# Designing an antibody Fv against a DUF3107 domain-containing protein

Our target was a DUF3107 domain-containing protein from Actinomycetota, possibly a single domain of it. The site took in one face of a helix, the neighboring strands and the C-terminal tail.

The target sequence: MEVRIGVVYSAKELNLDIEGTPDEVASQVNAGLAASGTILWLTDSKGRRVGVPADKIAYIEIVGEDAAKRVGFGR

The starting antibody: VH: EVQLVQSGAEVKKPGASVKVSCKASGYNITLNDMHWVRQAPGQGLEWIGGIAALLNKTVYRRKFQGRVTMTADTSTSTVYMELSSLRSEDTAVYYCARDRPPIGLDVWGQGTLVTVSS VL: DVQVTQSPSSLSASVGDRVTITCRSSQSLLDTVGGYALSWYLHKPGKAPQLLIYEASNRASGVPDRFSGSGSGTDFTLTISSLQPEDFATYYCMQDAQYPFTFGQGTKVEIK

Here is the predicted structure of the unmutated complex.
């Protein structure tokens, strides 16, 4: 799944390819935020690790063919 | 089928707090924000705020800042809105609604009447 | 904050009439995808609000063809081409271009 992460105070999005369904991706994000508390660690489909400061996440969008799945307050 | 089912009507005295629940079914509440809107008798719709459950982040209309708290329990697929220091002008029907950009508030709960009277 | 003003506050019409409600915002509602962040809702007493129109001109799923939206920038219109008995309700526009989301004051449509 293509996942876009909006970062506060930045016009640039992080763009990641993460394995799984939208629900599985959301579960990984939820578990990562609960475990770390400060850095969200994600692993992309190629095994690369990306760390995002949790307090800098404005929104997370899971891109698919269906209706948008976006959570957070970036407009 | 997506549904939002809210808790039942409440009667409160001025100065008390109320906590309204909104249980979602048919979708994952971590995938879209939930918003709260109210309507006082004889008045229009008023947006109160919203919660991004996945990020545990909230946004509130300024007039409610400091009196409203929105929380989510993803294990029960339920969002809550708590309004404190209640006044008679807080008497209204309170609605939860799913925000699905760019569509807007596409699914609404049935509403919860909160009555504040002395 | 973005103010949104509806007109008229109320109107009376007969079944079959064409009804037009306007909504004006205090600033442009142009969004990042080239549309306008303006939606229309129908609300009947005792019922939840129902989304009719999103992004100024798109009908929501299940909304009859007699409902249409138009407009751009700051000026928007909801049109009911042939009023039906079930269209007796209060109509609201809402902007979601920025927080806080704001509603128009509503337009009550009464059937003569």
């Amino acid at each position: 799944m293509e996942v876009r992460i909006g970062v506060v105070y930045s016009a640039k999005e992080l763009n990641l390819d993460i394995e799984g369904t939208p629900d599985e991706v959301a579960s990984q994000v939820n578990a990562g935020l609960a475990a770390s508390g400060t850095i969200l660690w994600l692993t992309d489909s190629k095994g690369r690790r990306v760390g995002v400061p949790a307090d800098k996440i404005a929104y997370i969008e899971i891109v698919g063919e269906d209706a948008a799945k976006r959570v957070g307050f970036g407009r | 089928e997506v549904q939002l089912v809210q808790s039942g009507a409440e009667v409160k005295k001025p100065g008390a707090s109320v906590k309204v629940s909104c249980k979602a079914s048919g979708y994952n509440i971590t995938l879209n924000d939930m918003h709260w809107v109210r309507q006082a008798p004889g008045q229009g719709l008023e947006w109160i705020g919203g919660i991004a459950a996945l990020l545990n982040k909230t946004v509130y209309r300024r007039k409610f800042q400091g009196r409203v708290t929105m929380t989510a329990d993803t294990s029960t697929s339920t969002v809550y809105m708590e309004l404190s220091s209640l006044r008679s002008e807080d008497t209204a029907v309170y609605y939860c609604a799913r925000d699905r950009p760019p569509i807007g508030l596409d699914v609404w709960g049935q509403g919860t009447l909160v009555t504040v009277s002395s | 904050d973005v103010q949104v003003t509806q007109s008229p506050s109320s109107l009376s019409a007969s079944v079959g009439d064409r009804v037009t409600i306007t909504c004006r915002s205090s600033q442009s509602l142009l969004d990042t995808v080239g549309g306008y962040a303006l939606s229309w809702y129908l609300h009947k007493p005792g019922k939840a609000p129902q989304l009719l129109i999103y992004e100024a001109s798109n009908r929501a799923s299940g909304v009859p063809d007699r409902f249409s939206g138009s407009g751009s920038g700051t000026d928007f219109t909801l049109t009911i081409s042939s009023l039906q008995p079930e269209d007796f309700a209060t109509y609201y526009c809402m902007q979601d271009a920025q927080y806080p989301f704001t509603f128009g004051q509503g337009t009550k449509v009464e059937i003569k």

Every structure and outcome here came from computation, and none was measured at the bench. Residues are numbered sequentially along each chain, without an antibody numbering scheme. Each mutant was compared with the parent, meaning the best design up to that point.

Mutant 1. Heavy-chain Asn32→Met and Ala52→Leu together ranked far lower than the parent. Asn32 had only grazed target residues Ala68 through Val71, while Ala52 had rested against target Val71 and Phe73. The mutant could not be placed reliably on the target. Crowding at position 52 was plausible, but the pair did not separate the two effects.

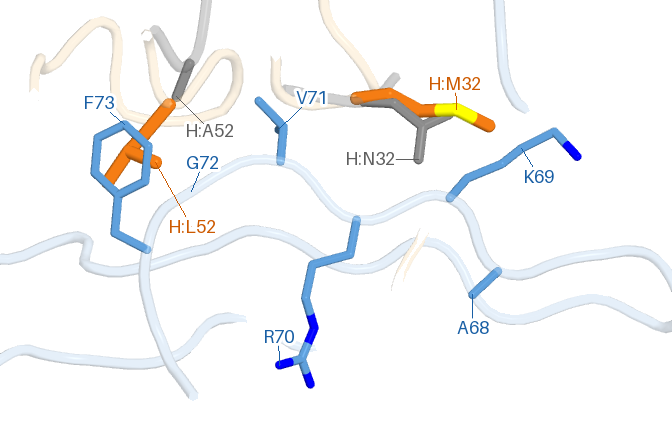
Heavy-chain Asn32→Met and Ala52→Leu on the parent's pose near target Ala68 through Phe73, with old side chains gray, new ones orange and target residues blue. The close-ups each come from a single predicted structure, whose polar contacts are dashed; a bond that most other predictions lack is treated as absent in the text.

Mutant 2. Heavy-chain Asn32→Tyr, in CDR-H1, was disfavored by the calculation. No dependable structure emerged, and the asparagine's faint contacts did not explain the loss. Perhaps the large ring disturbed the loop, whose adjacent residues both touched the target.

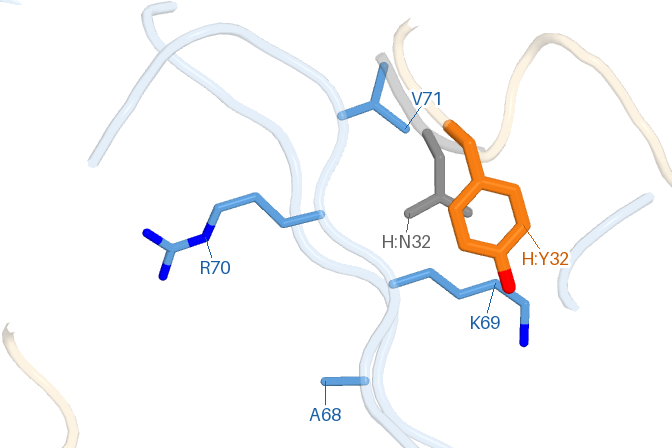
Heavy-chain Asn32→Tyr beside target Ala68, Lys69, Arg70 and Val71.

Mutant 3. Heavy-chain Lys57→Phe, in CDR-H2, was predicted to diminish binding sharply. The lysine had done two jobs, lying against target Phe73 and donating a hydrogen bond to the backbone of target Ile57. A phenyl ring cannot donate that bond, which may have mattered, though the mutant's placement was uncertain.

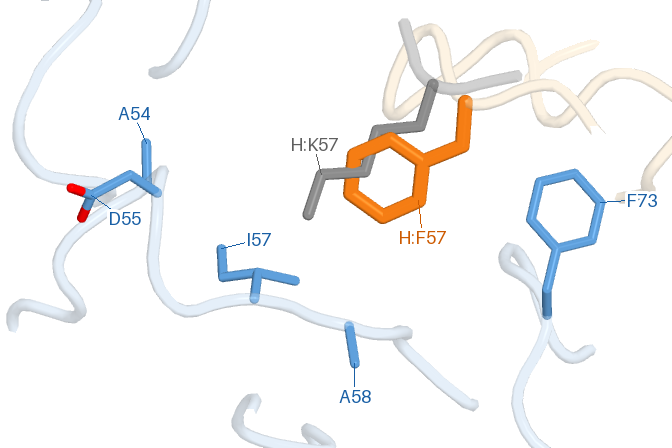
Heavy-chain Lys57→Phe near target Ile57, Ala58 and Phe73.

Mutant 4. For heavy-chain Ala52→Trp, the predicted effect was strongly negative. A methyl group next to target Val71 and Phe73 became the largest side chain available. There was no trustworthy complex to inspect, but the indole probably had too little room.

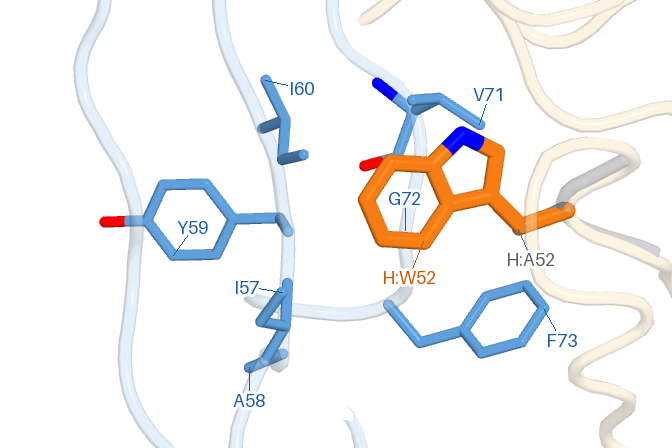
Heavy-chain Ala52→Trp on the parent's pose, among target Ile57 through Ile60 and Val71 through Phe73.

Mutant 5. Combining heavy-chain Lys57→Met and Arg100→Tyr gave a design that ranked worse. Methionine kept a flexible chain but lacked the amine that had bonded to the target backbone. Arg100, in CDR-H3, had leaned on target Ala67. With the new arrangement unresolved, either edit could have been responsible.

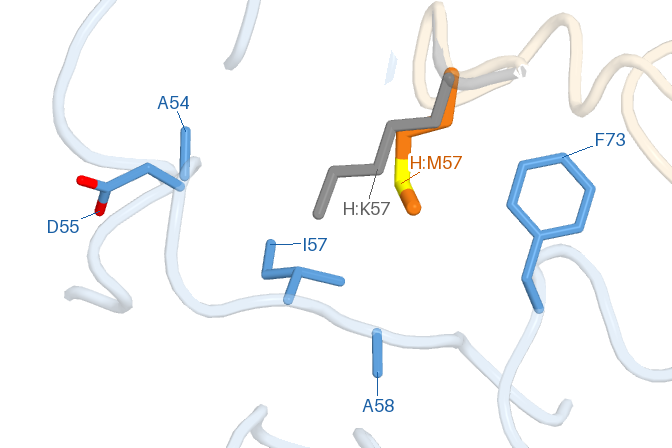
Heavy-chain Lys57→Met near target Ile57, Ala58 and Phe73.

Mutant 6. Heavy-chain Ala52→Ile ranked far worse and yielded no reliable binding geometry. Isoleucine would seem a natural partner for target Val71 and Phe73, yet leucine, tryptophan and isoleucine had now all accompanied large losses. The likely lesson was that a hydrophobic site can still demand a small residue.

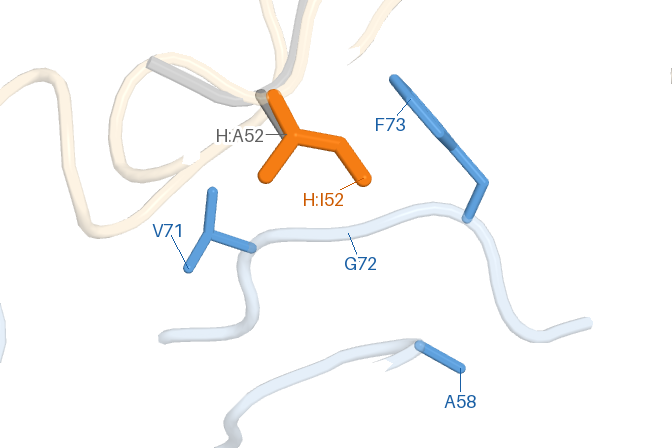
Heavy-chain Ala52→Ile on the parent's pose, beside target Ala58, Val71, Gly72 and Phe73.

Mutant 7. The calculation disfavored heavy-chain Leu31→Gly paired with heavy-chain Asp99→Glu. Leu31 had nestled against target Pro22 and Lys69, its backbone hydrogen-bonded to that of target Arg70, and Asp99 had formed a salt bridge with target Arg75. Glycine removed a packing side chain, while glutamate kept the charge but lengthened its reach. Without a clear structure, the cost could not be assigned to either.

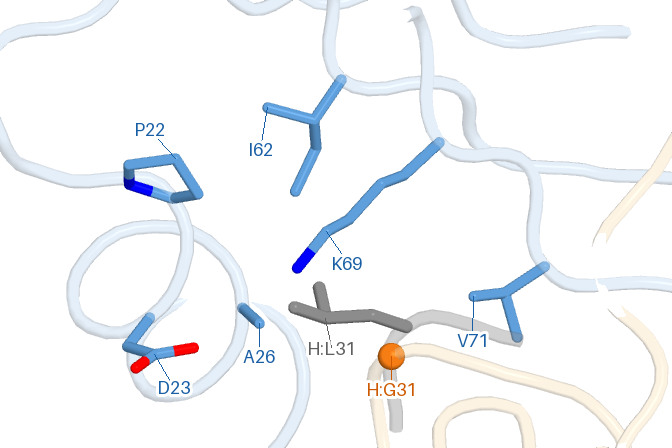
Heavy-chain Leu31→Gly near target Pro22, Ala26, Ile62 and Lys69.

Mutant 8. Heavy-chain Leu54→Asp with light-chain Tyr99→Phe ranked lower. Leu54 had sat against target Val29, Asn30 and Val71, and the tyrosine against target Phe73 and Arg75. Burying a carboxylate in a mostly nonpolar patch is usually costly. However, the complex was poorly defined, and the loss of the tyrosine hydroxyl could also have contributed.

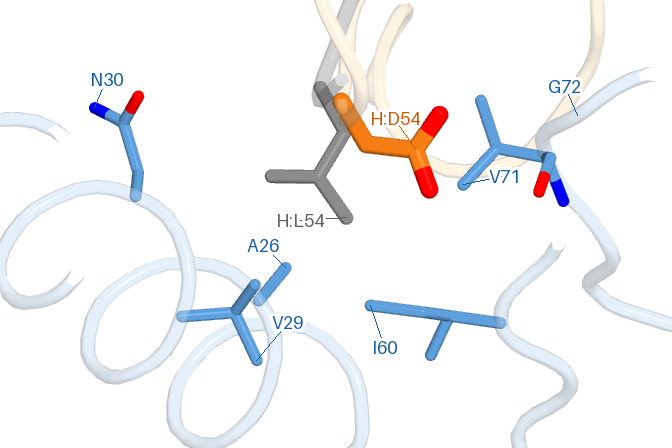
Heavy-chain Leu54→Asp on the parent's pose, near target Val29, Asn30, Ile60 and Val71.

Mutant 9. Heavy-chain Leu31→Lys was strongly disfavored. The leucine had offered nonpolar surface to target Pro22 and Lys69, and its replacement brought a positive charge to a position beside that target lysine. Repulsion or poorer packing were reasonable guesses, since no convincing structure was obtained.

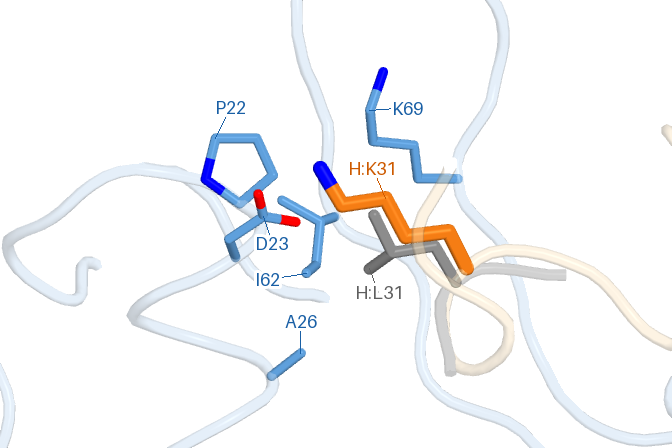
Heavy-chain Leu31→Lys on the parent's pose, near target Pro22, Asp23 and Lys69.

Mutant 10. Heavy-chain Thr30→Leu was predicted to boost binding. The threonine had scarcely reached target Ala26 and Val71, whereas the leucine settled against Ala26 and Asn30 on the target helix. Heavy-chain Leu31 and Leu54 also gained contact with Ala26. In exchange, the heavy chain lost the backbone bond from Leu31 to target Arg70, along with the contacts of Ala52 with target Val71 and Arg100 with target Ala67. Fuller hydrophobic coverage of the helix apparently outweighed those losses, and this mutant became the parent.

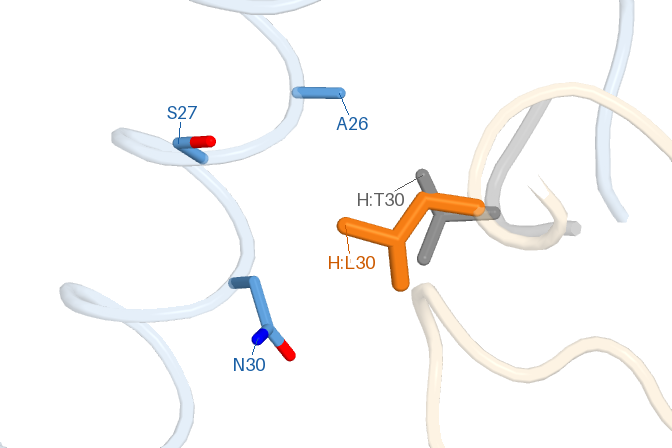
Heavy-chain Thr30→Leu beside target Ala26, Ser27 and Asn30.

Mutant 11. Light-chain Asp96→Leu and Tyr99→Ile, both in CDR-L3, ranked higher. Asp96 had hardly met target Arg75, but Leu96 lay against it, a reminder that arginine offers a packing surface as well as a charge. Ile99 kept the tyrosine's contact with target Phe73 while giving up its packing and hydrogen bond with Arg75, and light-chain Phe101 also left that arginine. In the heavy chain, Asp33 gained a hydrogen bond to the Phe73 backbone, His35 came against Phe73, and Lys57 moved its hydrogen bond from the backbone of target Ile57 to that of Gly72. The tail seemed to have settled more snugly, though neither edit could claim the credit alone. Both were carried forward.

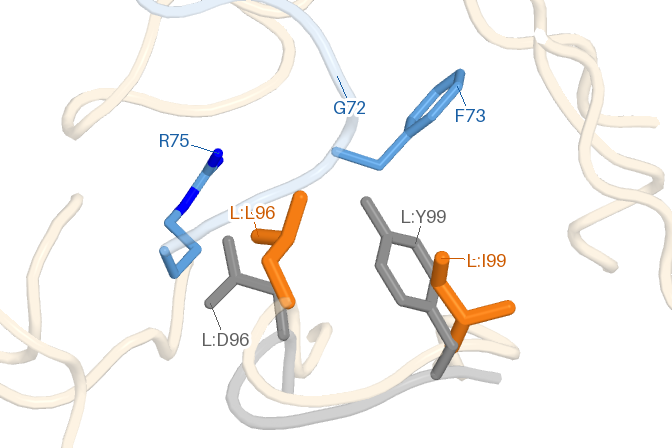
Light-chain Asp96→Leu and Tyr99→Ile with target Gly72, Phe73 and Arg75.

Mutant 12. Heavy-chain Lys57→Glu, together with the reversion light-chain Leu96→Asp, had a negative predicted effect. Glu57 still touched target Phe73 but could not donate the hydrogen bond to Gly72, and Asp96 again only brushed target Arg75. Light-chain Phe101 regained that arginine, but heavy-chain Pro101 lost it. Heavy-chain Asp33 also lost its bond to the Phe73 backbone, and heavy-chain Leu54 its contact with target Ile60. Either edit may have loosened the hold on the tail.

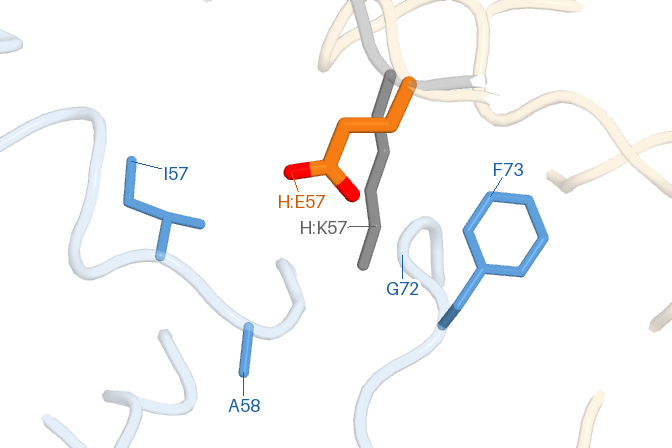
Heavy-chain Lys57→Glu near target Ile57, Ala58, Gly72 and Phe73.

Mutant 13. Heavy-chain Asp99→Ser was predicted to diminish binding. The salt bridge to target Arg75 disappeared, and the serine found no lasting partner on the target. Heavy-chain Pro101 and light-chain Leu96 lost the arginine too, and heavy-chain Lys57 slipped off target Phe73. This suggested that the salt bridge had held Arg75 where other residues could pack around it.

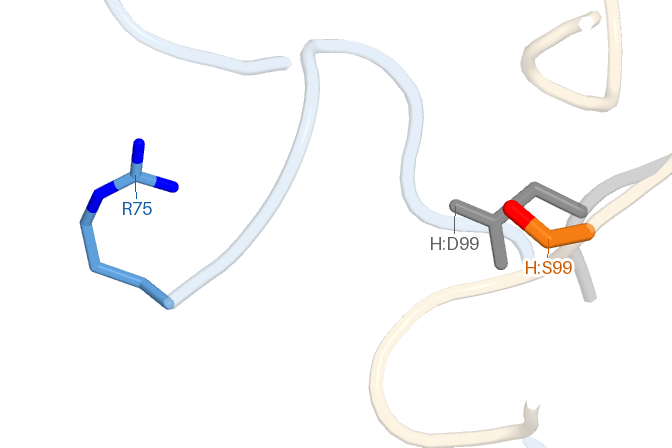
Heavy-chain Asp99→Ser beside target Arg75.

Mutant 14. Heavy-chain Leu31→Ile ranked far lower. Leucine had touched target Pro22, Ala26 and Lys69, but isoleucine kept only Lys69, and heavy-chain Lys57 lost its contact with target Phe73. These isomers differ only in where they branch, so shape probably decided whether the side chain reached the helix.

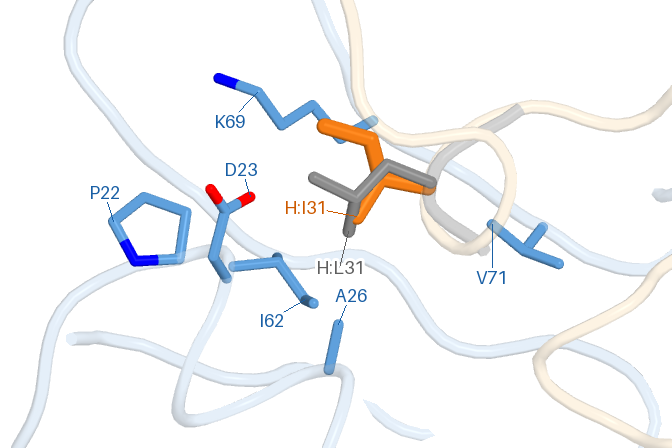
Heavy-chain Leu31→Ile near target Pro22, Ala26 and Lys69.

Mutant 15. The calculation heavily disfavored heavy-chain Leu54→Phe. The leucine had fitted between Ala26, Val29 and Asn30 on the target helix and Ile60 and Val71 on its strands. The mutant had no well-defined position on the target, but a rigid ring was presumably too bulky for so enclosed a space.

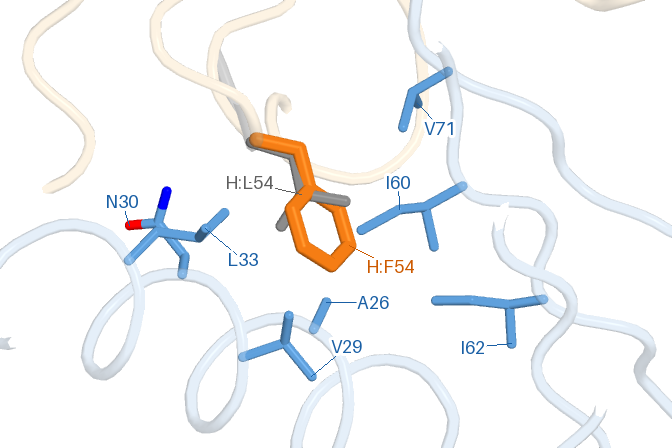
Heavy-chain Leu54→Phe among target Ala26, Val29, Asn30, Ile60 and Val71.

The best design overall was mutant 11, carrying heavy-chain Thr30→Leu and light-chain Asp96→Leu and Tyr99→Ile. It ranked far better than the start, and its interface was predicted with moderate confidence.

The final antibody: VH: EVQLVQSGAEVKKPGASVKVSCKASGYNILLNDMHWVRQAPGQGLEWIGGIAALLNKTVYRRKFQGRVTMTADTSTSTVYMELSSLRSEDTAVYYCARDRPPIGLDVWGQGTLVTVSS VL: DVQVTQSPSSLSASVGDRVTITCRSSQSLLDTVGGYALSWYLHKPGKAPQLLIYEASNRASGVPDRFSGSGSGTDFTLTISSLQPEDFATYYCMQLAQIPFTFGQGTKVEIK

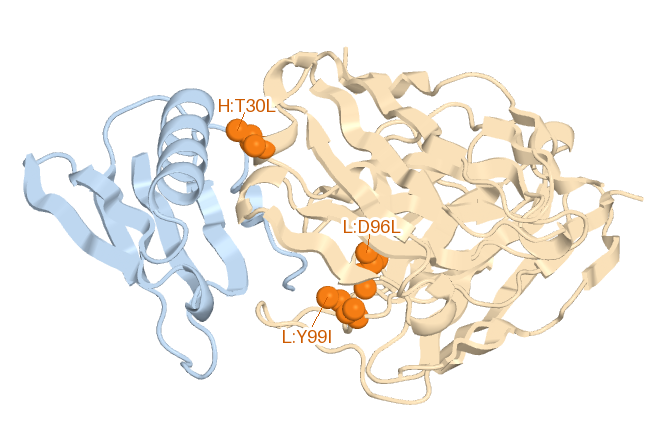
The final complex, with the target pale blue, the antibody pale orange and the side chains that differ from the start as orange spheres.

So what did this target want from a binder? Along its helix and strands, the predictions favored a cluster of heavy-chain leucines at positions 30, 31 and 54, with shape apparently mattering as much as hydrophobicity. Heavy-chain Leu55 extended that surface and Asn28 hydrogen-bonded to target Asp23, though neither was varied.

At the tail, the favored design combined polar anchors with nonpolar packing. Heavy-chain Asp33 and Lys57 bonded to the target backbone, and heavy-chain Asp99 paired with target Arg75. Light-chain Leu96 and Ile99, favored as a pair, met Arg75 and Phe73 respectively, while the small heavy-chain Ala52 sat close against Phe73.

As for what to avoid, the predictions argued against enlarging heavy-chain positions 32 and 52, replacing the leucines at 31 and 54 even with other hydrophobic residues, and removing the amine at 57 or the carboxylate at 99 of that same chain.